# Fitting a helical minibinder to a bacterial VOC family protein

A surface that mixes acidic side chains with exposed hydrophobic ones poses a chemical problem. A binder must cover the nonpolar groups while leaving each nearby carboxylate either in water or with a polar partner. The target here, a bacterial VOC family protein, presents such a surface across several loops and short helical segments.

Target sequence: MALHPRGINHLAIGTRDIKRQISFFTDVLGCELKALFWMHGLPGAWHGFIELSPECYLAFVQHNDNPDSIINGVTHAGTPTGNVSIGAMQHLAMHLDTLDELEEFRDRIRSSGVMVFGPIDHGFCHSIYFAGPEGLVLELTAGVPLDPRAWIDPEVVQLAGISDAELARFTSPKRVPRTSATAVPQPELNRSVPHFDFPDSVYEFLATANDEQIAALMADNEPPVKVGEK

Starting binder, 87 residues: GKLMKLIKKTLREMKELRKKLKELQKQLAEAKAAEAAIAGKESEEADARKYRIATRKTTLQAQIGSVKHNLYLQAMVIKALLKMMAQ

Folding the sequences together gives this model.
């Protein structure tokens, strides 16, 4: 039973102006708004979902506490090649099928008053680049699946400190069979591995409570609107 | 008991975070005042100062947001623990 994630269900982006973000992606890019509601687990936050394709969304989180400064080189890249802080989104590339579609979007986005650079030939794809609201660095790209024989550079592999054995593992990951019939217990908090930034008392509660108690505390399963009931 | 010990720990942490929140809000008000004072000035020196103020303001806003969210989570923990003790 080999399993891996099959795609991005959604990517969440902070905003101070969710209406402006929705307007850009719907009016200019032609996407559909699919959800807009009070964000579960974050009081005072609105959560909006813009469909890019079936089961793939761009999500926005509006909250009054979101920082509102754009600091290029830290919070934002500023350009498609600019630096950002570690773990931050340097840019977002969304899919189109053909070069003709890229050129149509270039002209549409320019007609809205936004400069567009490209199409640029990257070898495996062509891309156009433009700014979105609140300093977003955006890309539309059309291309073919990457061929690792052509697109993994041995020089970069060496500079990154990746051994031959590691590279073989990364490009042909082993299938991991399911070996447990029961749920694996929560490990103890280890700050030397990836972990959330919770207060100690919250972590102690999460270690004390069982999965059912945590789920009951955090679940919010009612849609904001009841549909089709008479 | 064990549940009451965690309630007390959580309340102590919340008390410290409320103190921190007050100080951060004071510092943010000072940063906003500095931003307003320099907003109309344009020079290489003023641009450098605007960048430093914007960085400080963003850091403070992020810290305030984090503290507020942690206080909310801790309040939910208190509520859950009290419910568990009542059963």
């Amino acid at each position: 039973m080999a399993l891996h994630p099959r795609g991005i269900n959604h990517l969440a982006i902070g905003t101070r102006d969710i209406k402006r973000q929705i307007s850009f992606f719907t009016d200019v890019l032609g996407c559909e708004l699919k959800a807009l509601f009070w964000m579960h687990g974050l009081p005072g936050a609105w959560h909006g979902f813009i469909e890019l394709s079936p089961e793939c969304y761009l999500a926005f989180v509006q909250h009054n506490d979101n920082p509102d400064s754009i600091i290029n080189g830290v919070t934002h890249a500023g350009t498609p090649t600019g630096n950002v802080s570690i773990g931050a989104m340097q840019h977002l590339a969304m899919h189109l099928d053909t070069l003709d579609e890229l050129e149509e979007f270039r002209d549409r986005i320019r007609s809205s008053g936004v400069m567009v650079f490209g199409p640029i030939d990257h070898g495996f794809c062509h891309s156009i680049y433009f700014a979105g609201p609140e300093g977003l660095v955006l890309e539309l790209t059309a291309g073919v699946p990457l061929d690792p024989r052509a697109w993994i550079d041995p020089e970069v592999v060496q500079l990154a400190g990746i051994s031959d054995a590691e590279l073989a593992r990364f490009t042909s990951p082993k299938r991991v069979p399911r070996t447990s019939a029961t749920a694996v217990p929560q490990p103890e908090l280890n700050r030397s591995v990836p972990h959330f930034d919770f207060p100690d008392s919250v972590y102690e509660f999460l270690a004390t409570a069982n999965d059912e108690q945590i789920a009951a505390l955090m679940a919010d399963n009612e849609p904001p609107v009841k549909v089709g009931e008479k | 008991g064990k549940l009451m010990k965690l309630i007390k720990k959580t309340l102590r942490e919340m008390k410290e975070l409320r103190k921190k929140l007050k100080e951060l809000q004071k510092q943010l008000a000072e940063a906003k005042a500095a931003e307003a004072a320099i907003a109309g000035k344009e020079s290489e020196e003023a641009d450098a100062r605007k960048y430093r103020i914007a960085t400080r303001k963003t850091t403070l806003q992020a810290q305030i947001g984090s503290v507020k969210h942690n206080l909310y989570l801790q309040a939910m923990v208190i509520k859950a623990l009290l419910k568990m003790m009542a059963q």

All structures and binding outcomes below come from computation, not measurement.

Helix 1 of the binder lies against the target helix bearing D200, S201, E204 and F205. Helix 2 runs from the target's D65–I71 loop, past its L42 and P199, to a hydrophobic patch formed by target V202, F205 and L217. Each variant is made from the best design so far, called the template, and is compared with it. Mutations always refer to the binder.

## The central proline and the acidic loop

Variant 1 combines R49→E, N70→F, Q74→E and M76→L, which are predicted to leave the stability of the complex about unchanged. Where N70 meets only target P199, the larger F70 also covers target D197 and F198. E74 keeps the glutamine's contact with target P199 and its hydrogen bond to target S201. L76 rests on target L217 as methionine does, and position 49 has no steady partner in either form. The added contact brings no evident benefit, and the starting design remains the template.

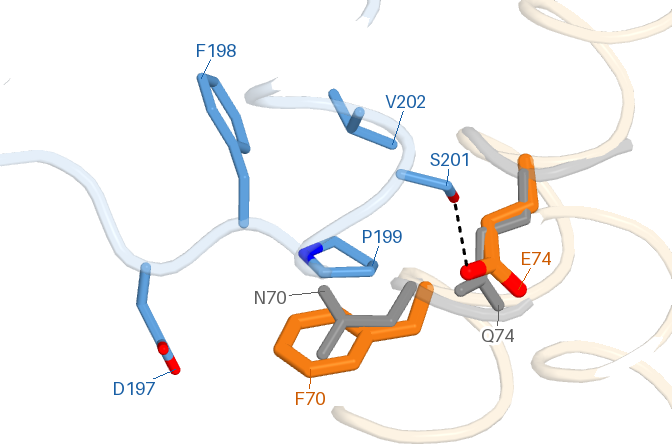
Q74→E and N70→F are shown near target D197, F198, P199 and S201, with old side chains gray, new ones orange and target residues blue. Dashes in these pictures mark polar contacts in a single prediction; some don't hold up in repeat predictions, and the text doesn't count them.

Variant 2 carries E13→R, Q61→E and S66→K, and its predicted engagement with the target fades. R13 gives up the hydrogen bonds that E13 makes to the side chain and backbone of target S201. E61 replaces an amide that hydrogen-bonds to target D68 with a carboxylate of the same charge as that aspartate. K66 gains a salt bridge to target D197, but this apparently cannot offset the losses.

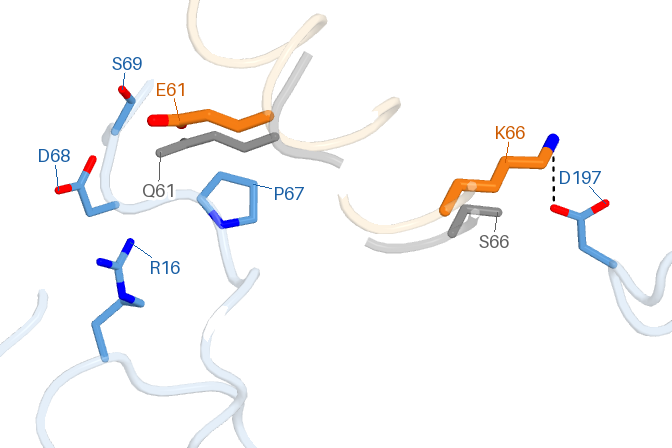
Q61→E and S66→K are shown with target P67, D68 and D197.

Variant 3 introduces K57→M, Q61→M, K68→L and Y72→L, and the computed outcome is negative for binding. The salt bridges from binder K57 to target D68 and from binder K68 to target D65 disappear. M61 still lies against target P67 but makes no hydrogen bond to the neighboring aspartate, while L72 keeps target P43 and loses target G41. Hydrophobic side chains seem poor replacements for the polar partners of this acidic loop.

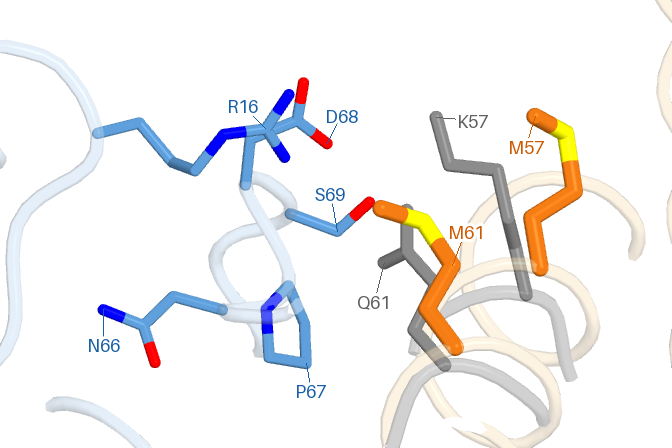
Q61→M and K57→M are shown with target P67, D68 and S69.

## The target helices and the flanking loop

Variant 4 pairs K5→R with M76→L, and the pair is predicted to stabilize the complex. The contacts do not explain why. Neither residue at position 5 holds a steady contact, both residues at position 76 meet target L217, and binder T55 loses its contact with target I71. M76→L also occurs in the neutral variant 1, and neither mutation is tested alone. Both enter the template.

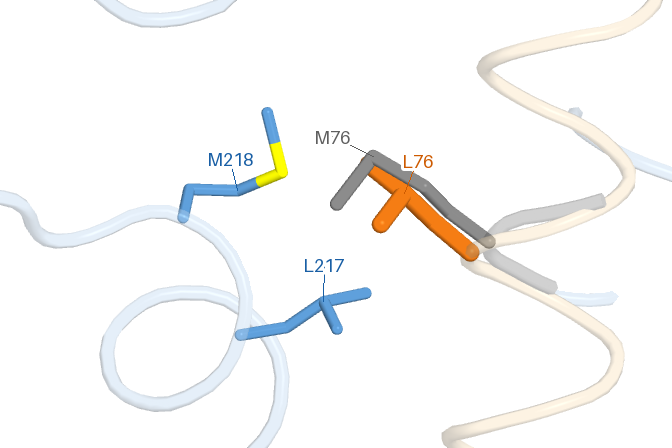
M76→L is shown with target L217 and M218.

With A54→G, Q61→I, Q74→R and L81→F, variant 5 is expected to engage the target far more weakly. It cannot be placed reliably on the target, so any explanation rests on the template's contacts. Isoleucine cannot reproduce the hydrogen bonds from Q61 to target D68. Arginine and phenylalanine may crowd target P199 and F205, respectively, and glycine may loosen helix 2.

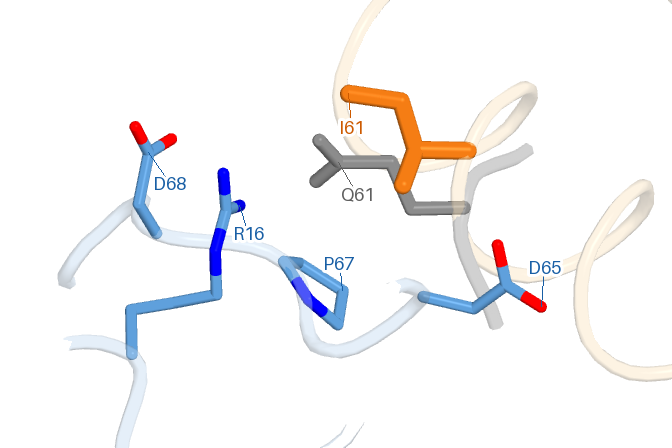
Q61→I is shown with target D65, P67 and D68.

Variant 6 contains K2→F, L3→Y, L6→K and L73→V, and its computed binding falls below the template's. L6 nestles against target S201, E204 and F205, whereas K6 only grazes target E204 and T208. The aromatic rings at positions 2 and 3 find no lasting partner, and V73 meets target V202 instead of F198. Lysine forms no salt bridge at position 6 despite the nearby glutamate, which suggests that nonpolar fit matters more there.

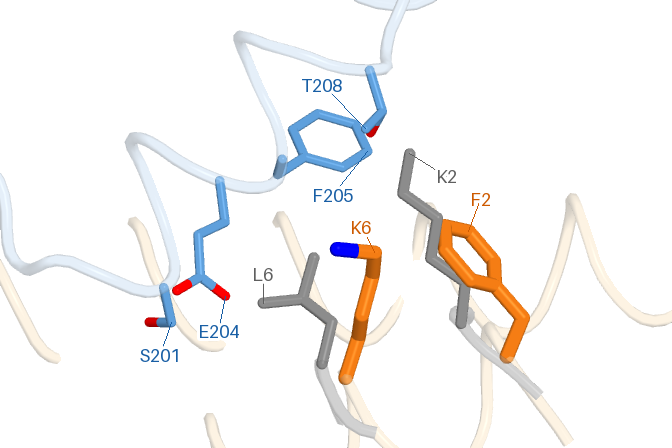
L6→K and K2→F are shown with target S201, E204, F205 and T208.

In variant 7, L6→N, K9→H, E13→H and Q61→K greatly destabilize the modelled complex. No dependable binding geometry emerges. The mutations remove the leucine that covers target F205, the lysine that pairs with target E204, and hydrogen-bond partners of target S201 and D68. Disturbing both binder helices at once plausibly accounts for the size of the loss.

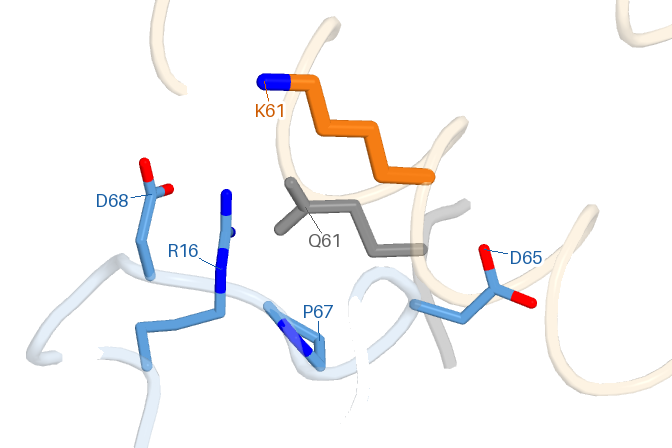
Q61→K is shown with target R16, D65, P67 and D68.

Variant 8 carries T10→S, E13→H, Y51→W and V77→W, and its predicted engagement drops sharply. Its position on the target is again uncertain. In the template, T10 and E13 both meet target S201, Y51 lies on target I71, and V77 fits against target V202 and F205. Tryptophan may be too large for the valine's space, although the changes around the target serine could matter as much.

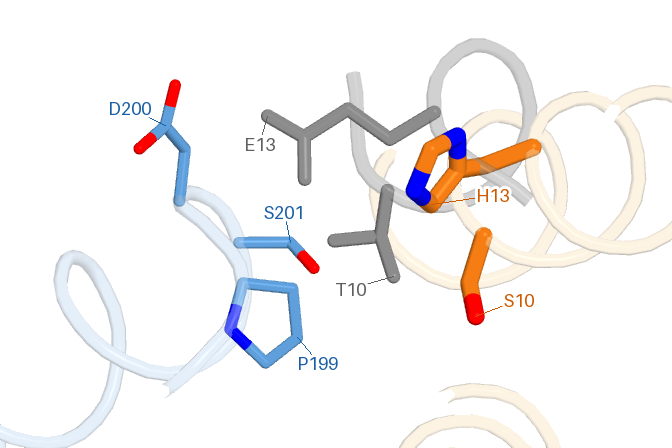
E13→H and T10→S are shown with target P199, D200 and S201.

## The hydrophobic patches

Variant 9 combines L73→A and M84→I, with a computed outcome that is unfavorable for binding. L73 reaches target F198, but the methyl group of A73 merely brushes target V202. Position 84 makes only marginal contact before and after. The lost fit between leucine and the aromatic ring is therefore the likelier cause.

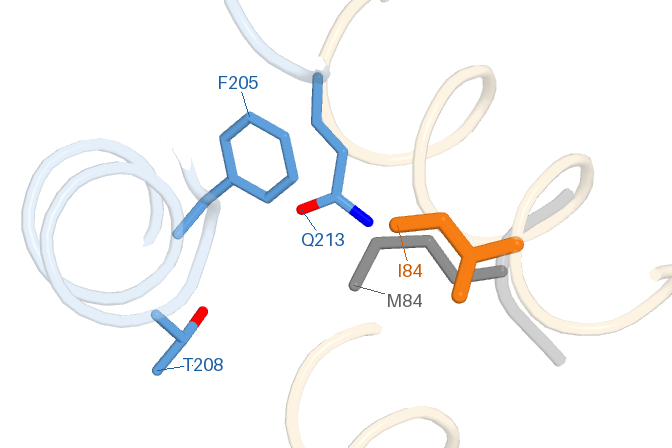
M84→I is shown with target F205, T208 and Q213.

In variant 10, E13→D, A62→Q and L73→F are predicted to destabilize the complex severely. The shorter D13 still hydrogen-bonds to target S201 but loses the backbone bond and close packing there. F73 leaves target F198 for V202 and M218. Q62, like alanine, only skims target P67, while its neighbor Q61 loses the hydrogen bond to the side chain of target D68. Smaller and larger residues at position 73 both miss target F198, suggesting that leucine's shape matters as well as its hydrophobicity.

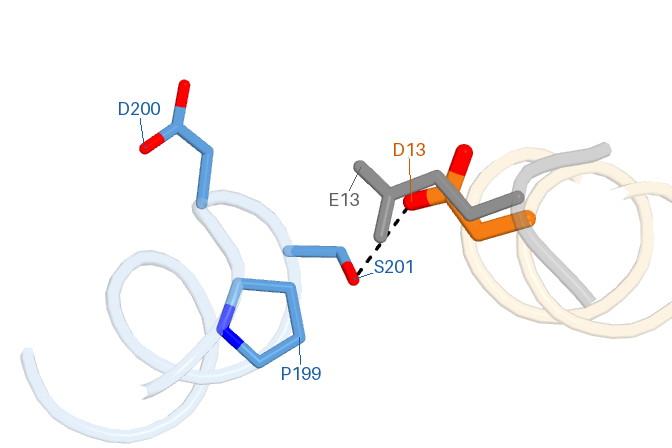
E13→D is shown with target P199, D200 and S201.

Variant 11 carries L17→F, A54→L and A80→G, and its predicted engagement intensifies. F17 reaches target P199, where L17 has no steady contact; aromatic faces commonly associate with proline rings. L54 settles against target S69 and I71, which alanine scarcely reaches. G80 largely gives up target F205 and L217, but nearby K79 gains target L217 and L76 gains target M218. The new nonpolar coverage probably outweighs what is lost, and all three mutations pass into the template.

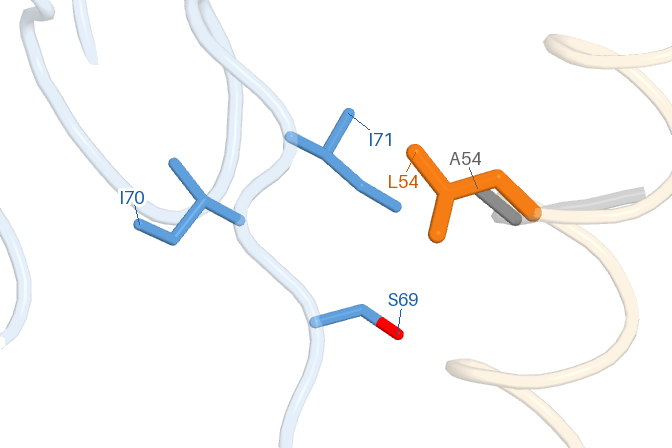
A54→L is shown with target S69, I70 and I71.

Variant 12 introduces L6→N, T10→S, L76→M and M84→T, and the computed result is strongly negative for binding. Every mutated position loosens its hold. N6 loses target S201 and F205, S10 draws back from target S201, and M76 only brushes target M218. M84 lies against target T208, A209 and Q213 in this template, whereas T84 hardly reaches the last of these. The likely common cause is a loss of close nonpolar packing.

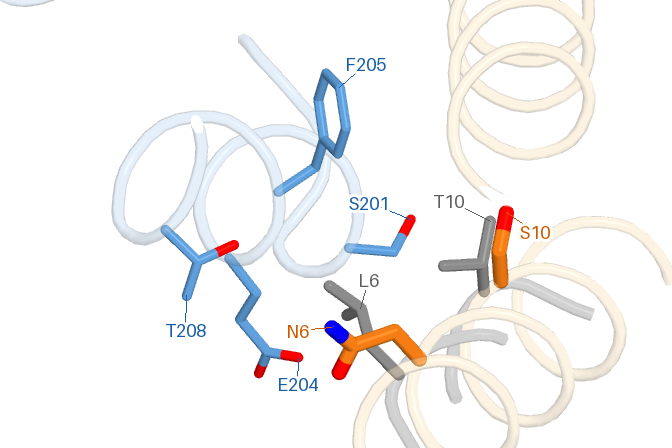
L6→N and T10→S are shown with target S201, E204, F205 and T208.

## The outer loops and the center of the site

In variant 13, K9→N, F17→V, Q61→H and Y72→F destabilize the predicted complex. N9 loses the salt bridge to target E204, V17 falls short of target P199, and H61 loses the hydrogen bonds to target D68. F72, lacking the tyrosine hydroxyl, shifts from target G41 and P43 to L42. The unchanged L6 also slips off target S201 and F205, so the cost cannot be assigned to one site.

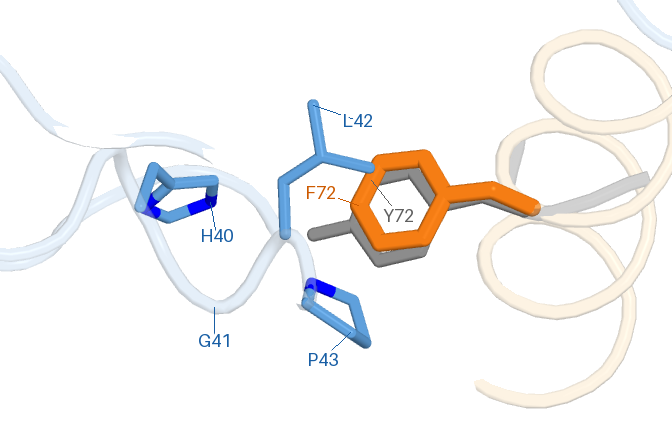
Y72→F is shown with target G41, L42 and P43.

With L54→Q, T58→A, G80→A and M84→E, variant 14 is expected to engage the target less strongly. Q54 and A58 surrender close contact with target S69 and I71, and alanine lacks the hydroxyl with which T58 can hydrogen-bond to that serine. E84 retains only a glancing contact with target Q213. A80 regains target F205, but K79 loses target L217, hinting at a trade between these adjacent binder positions.

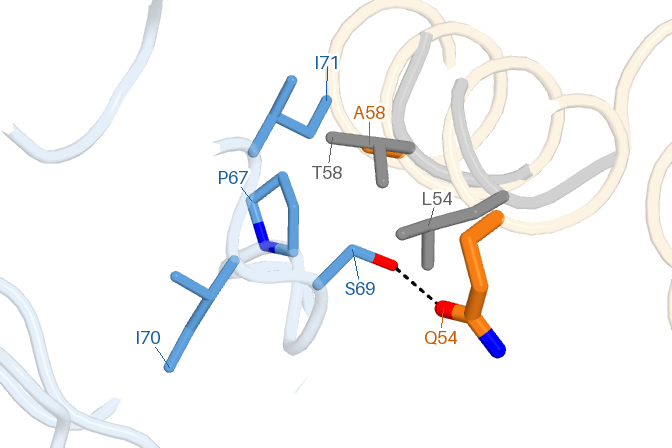
T58→A and L54→Q are shown with target P67, S69 and I71.

Variant 15 combines I64→V, H69→Y, N70→H and Q74→H, and the computed outcome is positive for binding. H70 keeps the contact with target P199, extends onto target D197 and hydrogen-bonds to its backbone. H74 stays on target P199, though without the glutamine's hydrogen bond to target S201. Y69 keeps target L42, and V64 remains at the fringe of target D65. F70 in the neutral variant 1 covers similar ground without a hydrogen bond, so the new backbone bond is a plausible, though unproven, source of the gain. This variant becomes the template.

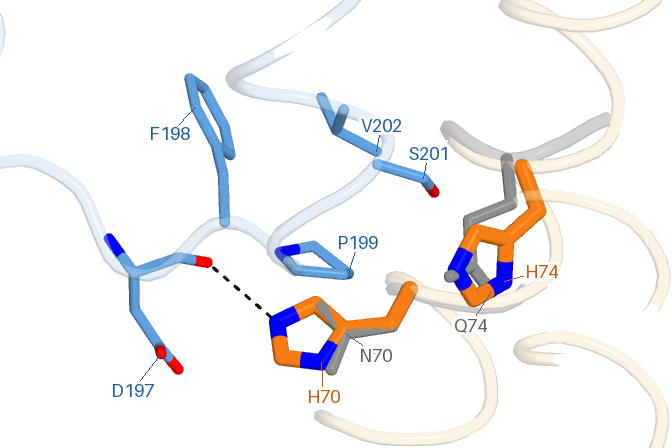
Q74→H and N70→H are shown with target D197, F198, P199 and S201.

Variant 16 pairs K9→Y with H74→I, and the pair is predicted to destabilize the complex. Y9 exchanges the salt bridge to target E204 for a hydrogen bond to target D200 and contact with target D200 and S201. I74 still meets target P199, but L6 loses target S201 and F205. The same slippage accompanies K9→N in variant 13, suggesting that the salt bridge helps keep helix 1 seated.

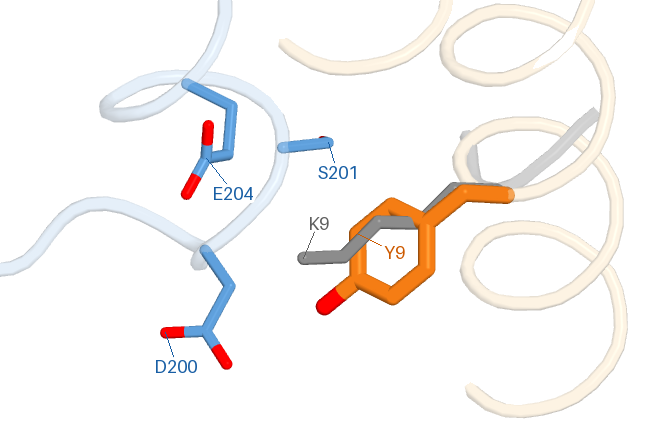
K9→Y is shown with target D200, S201 and E204.

## The interface as a whole

The best design is variant 15, which is predicted to bind far better than the starting design. It carries K5→R, L17→F, A54→L, I64→V, H69→Y, N70→H, Q74→H, M76→L and A80→G.

Final sequence: GKLMRLIKKTLREMKEFRKKLKELQKQLAEAKAAEAAIAGKESEEADARKYRILTRKTTLQAQVGSVKYHLYLHALVIKGLLKMMAQ

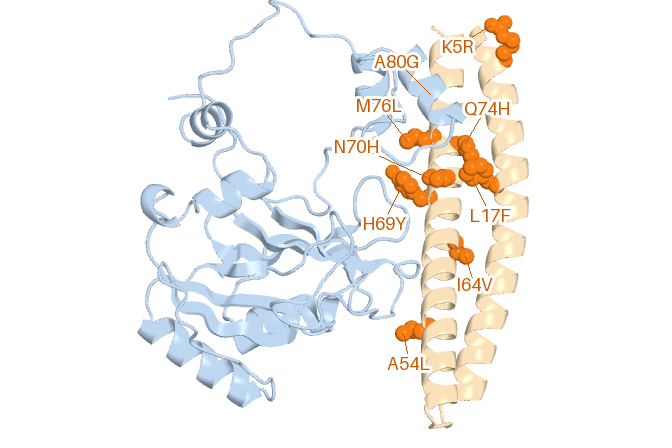
The final complex is shown with the target pale blue, the binder pale orange and side chains that differ from the start as orange spheres.

Because every variant changes several residues, preferences at single positions are inferences. On helix 1, the predictions favor leucine at position 6 against target F205, lysine at 9 opposite target E204, glutamate at 13 to hydrogen-bond with target S201, and an aromatic ring at 17 over target P199.

Along the acidic loop, they favor lysines at binder positions 57 and 68 and glutamine at 61 as partners for target D65 and D68, with leucine at 54 and threonine at 58 covering target S69 and I71. At the center, they favor histidines at binder positions 70 and 74 beside target P199, and leucine at 73 against target F198. Nonpolar residues at binder positions 76, 77, 81 and 84 complete the cover over the target helices.

The predictions disfavor replacing Q61, removing the salt bridges, resizing L73 and putting polar side chains at positions 6 or 84. Overall, they favor a binder that gives the target's carboxylates complementary partners and meets its hydrophobic patches with side chains of matching shape.